Student: The target is deoxynucleoside kinase from Capnocytophaga, possibly just one domain of it: MEEFVKLVEHILYMENFNTAITPDLKQKFIELNRTYGNNVPDKYKADVNRLYNSFRDKQSVEVDSNAYAVS

The starting nanobody, numbered sequentially like the target, is: QVQLVESGGGSVQPGESLRLSCQASGRSLDGGVMAWYRQAPGKQRELVARIFRLGVTEYGDSAWGRFTISRDNTRNTVYLQMTSLNVEDTAVYYCNGVLLVRGGTTTFRDYWGRGTQVTVSS

In silico complex, binder last:
Amino acid sequence: MEEFVKLVEHILYMENFNTAITPDLKQKFIELNRTYGNNVPDKYKADVNRLYNSFRDKQSVEVDSNAYAVS
Amino acid sequence: QVQLVESGGGSVQPGESLRLSCQASGRSLDGGVMAWYRQAPGKQRELVARIFRLGVTEYGDSAWGRFTISRDNTRNTVYLQMTSLNVEDTAVYYCNGVLLVRGGTTTFRDYWGRGTQVTVSS
């Protein structure tokens, strides 16, 4: 849990300074979120949900750009 | 609340070194981002160096690998080690801290010191 919260805070600071979030850091967030995401302190829940959707949506955009059968 | 106090500024000759210190009081900044900025007369304030909680550092172009930012969380202090100083490094150097705040409408809060003068002249 402490490792996950520290990673979340680190990402929030990087966003504030427009520092690029590397694919490795995104992957680490996704991995830790599977274990700890449902149990984060309330003050981080909104940020965790937003980050998860942001990192997943980039993957979804890549998949959607190849999903011609849907439209 | 955070108060930032810079020290270690002064007058030196080209080629010499200085170490700036910035001590935070009020609350710990070990969870926050600390930075040094500088402003020379007639120029905009520019980033010199920044250090994140996990040890990631960023340097402004002016540092040219000559400056090193570090922090001592037990003393709630951030340092700027400056080497190979030249006349273009003459400026007021400001300590900056950014703390993530979870309350009201403000997510991040900036704190600034009053600055310390560094003068490099022959």
């Amino acid at each position: 849990m402490e490792e996950f919260v520290k990673l979340v805070e680190h990402i929030l600071y990087m966003e504030n300074f427009n520092t690029a979030i590397t694919p490795d850091l995104k992957q680490k967030f996704i991995e830790l979120n599977r274990t700890y995401g449902n149990n984060v302190p309330d003050k981080y829940k909104a940020d965790v949900n937003r980050l998860y959707n942001s990192f997943r949506d980039k993957q979804s955009v890549e998949v959607d750009s190849n999903a011609y059968a849907v439209s | 609340q955070v108060q930032l106090v810079e020290s270690g500024g002064g007058s030196v000759q080209p080629g010499e070194s200085l170490r700036l210190s910035c001590q935070a009081s009020g609350r710990s900044l070990d969870g926050g981002v600390m930075a040094w900025y500088r402003q020379a007369p007639g120029k905009q304030r520019e980033l010199v160096a920044r250090i994140f909680r996990l040890g990631v550092t960023e340097y402004g172009d002016s540092a040219w690998g000559r400056f090193t930012i570090s922090r001592d969380n037990t003393r709630n202090t951030v340092y700027l080690q400056m080497t190979s100083l030249n006349v273009e490094d003459t400026a007021v150097y400001y300590c900056n801290g950014v703390l993530l705040v979870r309350g009201g409408t403000t997510t991040f809060r900036d704190y600034w010191g009053r600055g310390t003068q560094v003068t490099v002249s022959s």

Tutor: All structures and outcomes here come from computation, not from experiment.

Student: Would p.Gly31Asn/p.Val56His/p.Leu100Val outcompete the starting design for the target?

Tutor: No, plausibly it would lose. The substitutions fall in CDR1, CDR2 and CDR3 respectively, but neither design has a reliable modelled placement, so contacts cannot explain the difference. The starting design remains the parent.

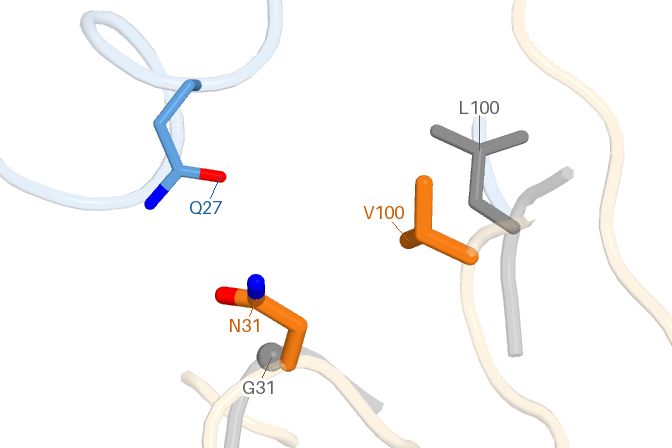
Positions of p.Leu100Val and p.Gly31Asn with target Gln27, the old binder overlaid on the new pose; old side chains are gray, new ones orange and target residues blue. Only one of the repeated predictions is pictured each time, with dashes for its possible hydrogen bonds; the text follows the consensus of the predictions, so the two can differ.

Student: Does binding get worse or better with p.Arg53Pro/p.Val56His?

Tutor: Much better, most likely, and this mutant becomes the parent. A defined pose emerges, with CDR2's Pro53 resting against target Tyr13 and His56 grazing target His10 and Thr19. Proline may stiffen the loop while offering the tyrosine a nonpolar surface, though neither substitution is tested alone.

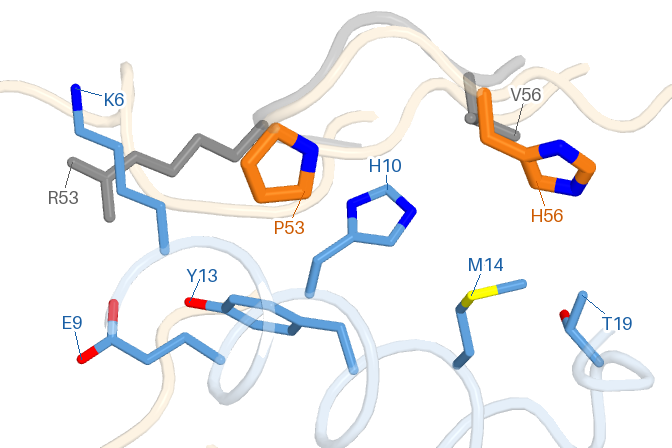
The p.Arg53Pro/p.Val56His sites with target residues including His10, Tyr13 and Thr19.

Student: Verdict on p.Leu99Pro/p.Phe108Tyr?

Tutor: Predicted to be strongly detrimental. In the parent's CDR3, Leu99 only brushes target Tyr13, while Phe108 lies against target Leu12, Tyr13 and Asn16. The mutant has no dependable pose. Proline may distort the loop, or the added hydroxyl may fit poorly.

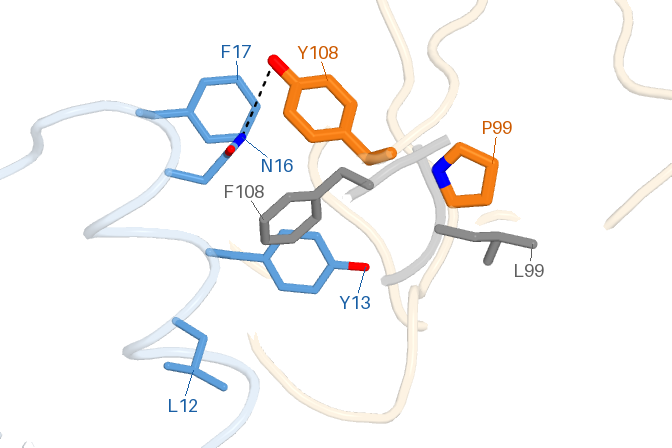
The p.Phe108Tyr/p.Leu99Pro sites with target Leu12, Tyr13, Asn16 and Phe17.

Student: Is p.Gly32Leu/p.Val33Trp/p.Phe52Tyr an improvement or a regression?

Tutor: A large predicted regression. The parent's Gly32 skims target Tyr13, Val33 meets target Tyr13 and Phe17, and Phe52 nestles among target His10, Tyr13, Met14 and Phe17. All three replacements are bigger, so crowding may be why the pose becomes uncertain.

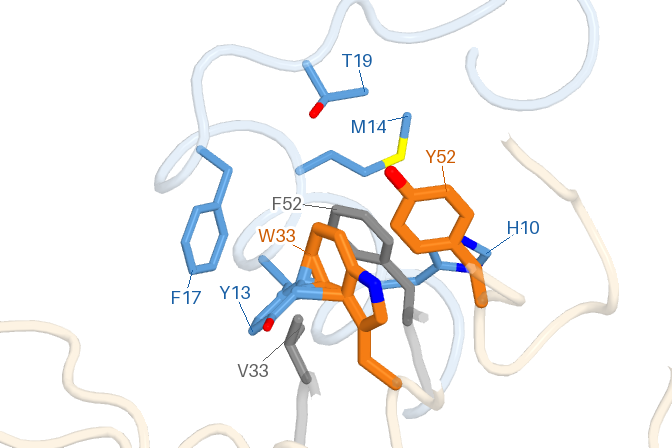
The p.Phe52Tyr/p.Val33Trp sites with target His10, Tyr13, Met14 and Phe17.

Student: Does p.Phe52Trp/p.Leu54Ala enhance binding?

Tutor: No, it is expected to reduce binding sharply, and no clear pose remains. The parent's Leu54 covers target Lys6, Leu7 and His10, and its backbone hydrogen-bonds to that histidine. Alanine offers much less surface, while tryptophan may overfill the space Phe52 occupies.

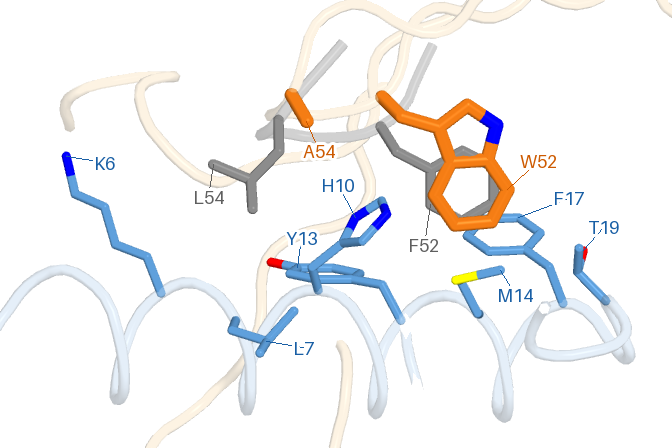
The p.Phe52Trp/p.Leu54Ala sites with target residues including Lys6, Leu7, His10 and Phe17.

Student: Would p.Leu100Ile/p.Phe108Leu outcompete the parent?

Tutor: No, plausibly it would lose. Ile100 keeps leucine's contacts with target Leu12 and Tyr13, including a backbone hydrogen bond to the tyrosine, and adds target Glu9. Leu108, however, reaches only target Asn16, giving up Leu12 and Tyr13. Binder Arg102 also leaves target Tyr44, and binder Thr106 loses its hydrogen bond to target Asp47. The missing ring may have been supporting CDR3.

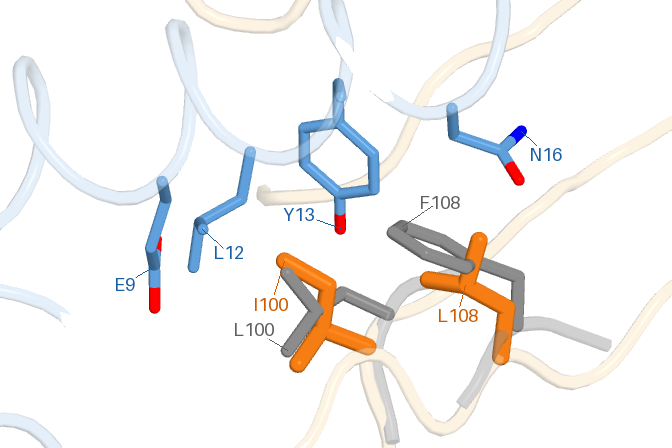
The p.Leu100Ile/p.Phe108Leu sites with target Glu9, Leu12, Tyr13 and Asn16.

Student: Is binding worse or better with p.Gly32Val/p.Phe52Val/p.Leu54Asn?

Tutor: Much worse, most likely, with no settled placement. Valine adds branching at binder position 32 and removes the ring at 52, while Asn54 puts a polar group where leucine met target Leu7. Lost nonpolar contact in CDR2 is a reasonable explanation.

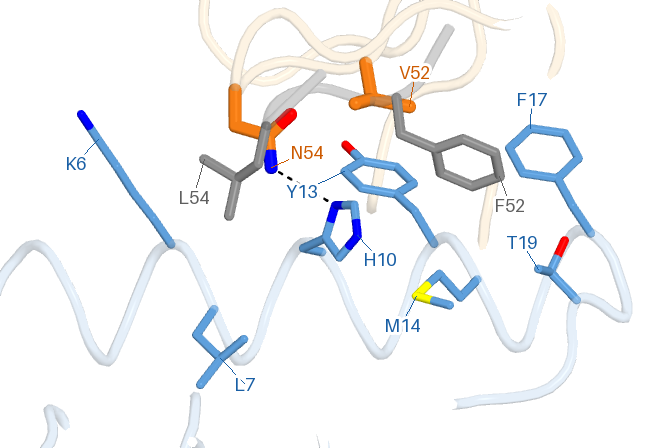
The p.Phe52Val/p.Leu54Asn sites with target residues including Leu7, His10, Met14 and Phe17.

Student: Verdict on p.Leu100Ile/p.Arg102Leu/p.Gly103Thr?

Tutor: Beneficial in the predictions, making this the new parent. Ile100 again adds target Glu9. Binder Arg102 had a salt bridge to target Asp47 and lay against Tyr44; Leu102 gives up the bridge but meets both Lys43 and Tyr44, perhaps suiting their nonpolar portions. Binder position 103 makes no lasting contact before or after. The credit cannot be divided, but the salt bridge appears dispensable.

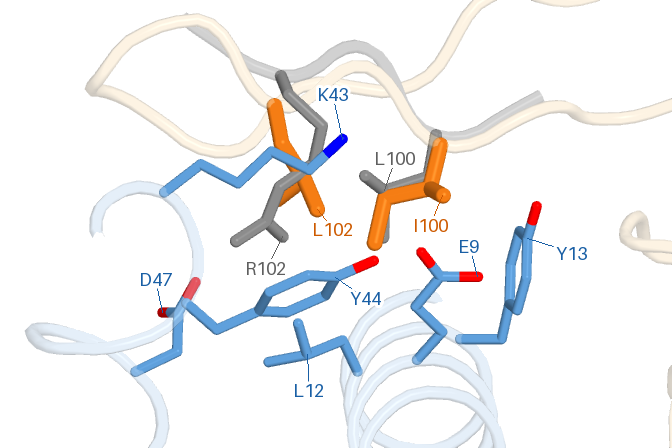
The p.Arg102Leu/p.Leu100Ile sites with target residues including Glu9, Lys43, Tyr44 and Asp47.

Student: Is p.Arg50Leu/p.Phe52Ser/p.Leu99Tyr an improvement or a regression?

Tutor: A severe regression in the models, which no longer place the binder reliably. The parent's Arg50 leans on target Phe17, as does Phe52, so shortening both may leave that ring uncovered. Tyr99 also adds bulk where leucine hardly reached the target.

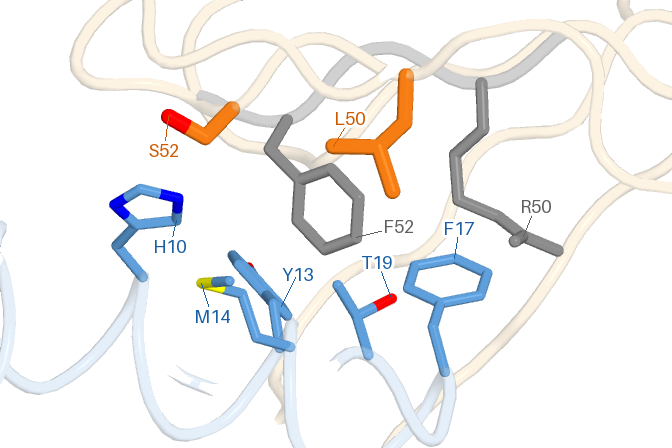
The p.Phe52Ser/p.Arg50Leu sites with target His10, Tyr13, Met14 and Phe17.

Student: Does p.Arg50Asn/p.Phe52Leu/p.Phe108Trp enhance binding?

Tutor: No, predicted binding falls steeply and the pose is unresolved. Asn50 may be too short to reach target Phe17, Leu52 lacks a flat aromatic face, and Trp108 may be too large beside target Leu12 and Asn16.

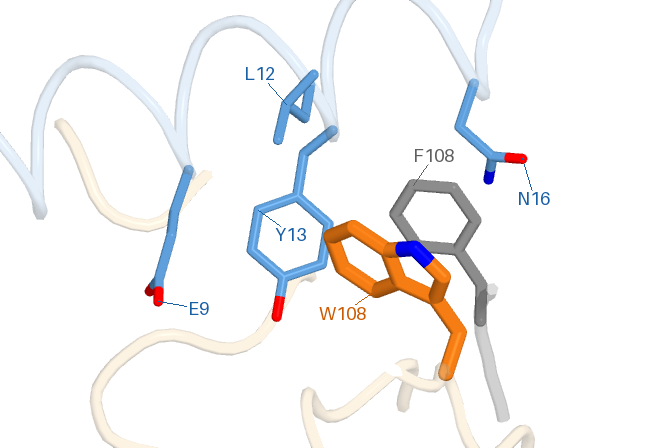
The p.Phe108Trp site with target Glu9, Leu12, Tyr13 and Asn16, the mutant overlaid on the parent's pose.

Student: Would p.Gly32Met/p.Leu99Thr outcompete the parent?

Tutor: Plausibly not; they look evenly matched, so the parent stays. Both binder positions only graze target Tyr13 before and after, which may explain their tolerance. Binder Val98 gains a backbone hydrogen bond to that tyrosine without any evident benefit.

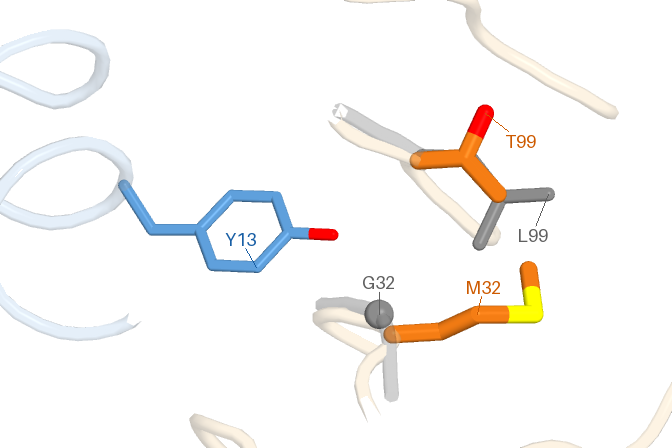
The p.Gly32Met/p.Leu99Thr sites with target Tyr13.

Student: Does binding get worse or better with p.Phe52Leu/p.Pro53Val/p.Leu102Met?

Tutor: Far worse, most likely, and the pose is doubtful. All three replacements are nonpolar, so shape probably matters too. The binder gives up two neighbouring rings that meet target Tyr13, and puts a more flexible chain where leucine met target Lys43 and Tyr44.

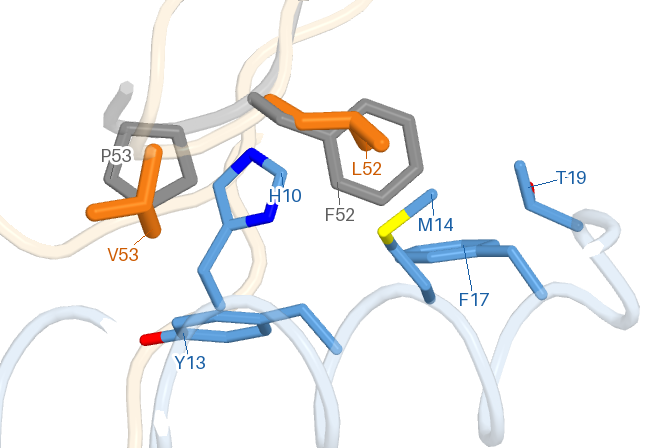
The p.Phe52Leu/p.Pro53Val sites with target His10, Tyr13, Met14 and Phe17, the mutant overlaid on the parent's pose.

Student: Verdict on p.Val33Leu/p.Phe52Gln/p.Glu58Tyr?

Tutor: Computed to be very detrimental, without a trustworthy pose. The parent's Glu58 touches and hydrogen-bonds to Thr19 in a target loop, an arrangement tyrosine may not reproduce. Gln52 brings an amide to a largely nonpolar patch, and Leu33 may crowd target Tyr13 and Phe17.

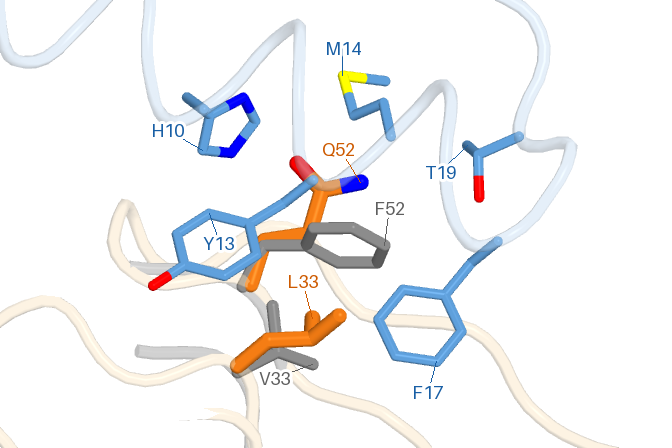
The p.Phe52Gln/p.Val33Leu sites with target residues including Tyr13, Phe17 and Thr19, the mutant overlaid on the parent's pose.

Student: Is p.Phe52Val/p.Val98Tyr an improvement or a regression?

Tutor: A major predicted regression, with no convincing placement. The parent's Phe52 and Val98 both touch target Phe17, from CDR2 and CDR3. Moving the aromatic bulk between them may leave a gap on one side and a clash on the other.

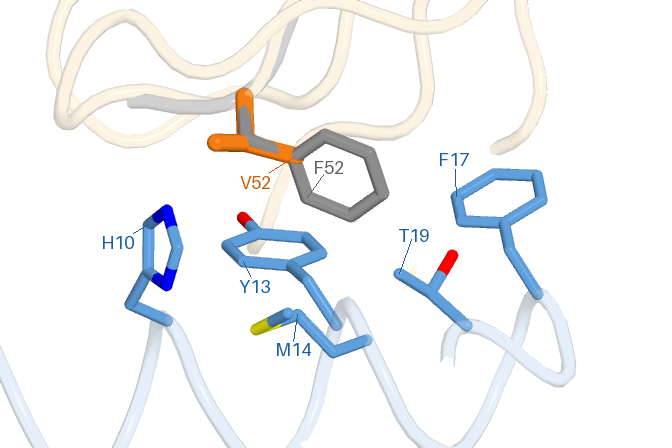
The p.Phe52Val site with target His10, Tyr13, Met14 and Phe17, the mutant overlaid on the parent's pose.

Student: Does p.Gly31Asn/p.Gly32Met/p.Ile100Val enhance binding?

Tutor: Yes, it is predicted to, and it becomes the parent. Asn31 keeps glycine's backbone hydrogen bond to target Tyr13, and Met32 still only brushes that residue. Val100 retains its backbone bond and its contacts with target Glu9 and Tyr13, but loses Leu12. These contacts don't explain the gain; replacing two glycines might steady CDR1. Asn31 and Val100 also appear in the unsuccessful first mutant, so their value may depend on context.

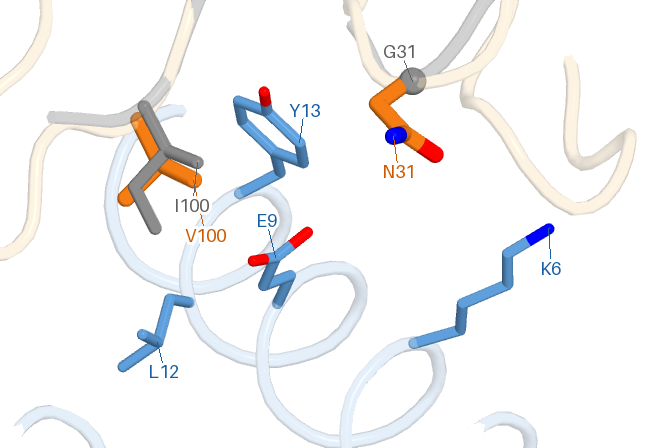
The p.Ile100Val/p.Gly31Asn sites with target Lys6, Glu9, Leu12 and Tyr13.

Student: Would p.Pro53His/p.Phe108Glu outcompete the parent?

Tutor: No, plausibly it would lose badly, and it has no well-defined pose. His53 removes proline's backbone constraint beside target Tyr13, while Glu108 puts a charge where a nonpolar ring met target Leu12, Tyr13 and Asn16. Either could be responsible.

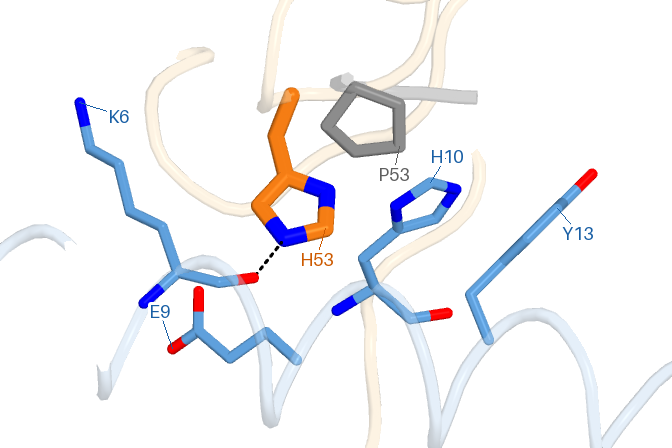
The p.Pro53His site with target Lys6, Glu9, His10 and Tyr13.

Student: Which design is best overall?

Tutor: The one carrying p.Gly31Asn/p.Gly32Met/p.Arg53Pro/p.Val56His/p.Leu100Val/p.Arg102Leu/p.Gly103Thr. It is predicted to bind far better than the starting design, though confidence in its interface is only moderate.

Its sequence is: QVQLVESGGGSVQPGESLRLSCQASGRSLDNMVMAWYRQAPGKQRELVARIFPLGHTEYGDSAWGRFTISRDNTRNTVYLQMTSLNVEDTAVYYCNGVLVVLTGTTTFRDYWGRGTQVTVSS

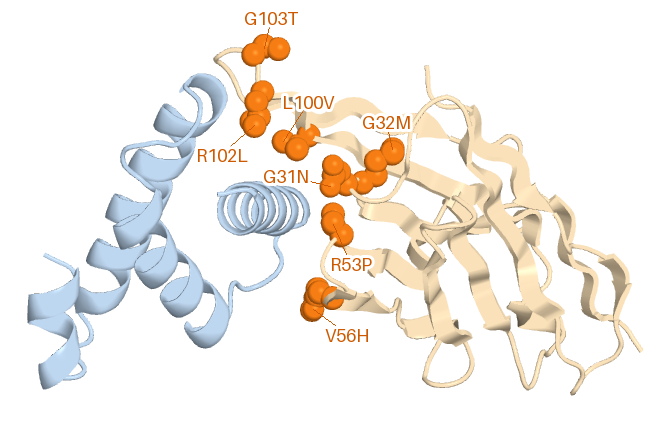
The whole final complex, with the target pale blue, the binder pale orange and side chains that differ from the start as orange spheres.

Student: What does this target want from a binder?

Tutor: The predictions favor close nonpolar packing along the target helix bearing His10, Tyr13, Met14 and Phe17. On the binder, that means phenylalanine at 52 and 108, proline at 53, leucine at 54, compact valines at 33 and 98, and Arg50 against target Phe17. Binder positions 31, 98 and 100 hydrogen-bond to target Tyr13 through their backbones, with valine or isoleucine suiting 100.

At the edges, the models favor binder His56 and Glu58 by target Thr19, Leu102 against target Lys43 and Tyr44, and Thr106 hydrogen-bonding to target Asp47. Binder positions 32 and 99 tolerate at least methionine and threonine, respectively.

The predictions argue against resizing or adding polarity to either phenylalanine, replacing Pro53, or enlarging the valines at 33 and 98. Every mutant that does so fares worse, although each carries other substitutions, so the blame on any single position remains an inference.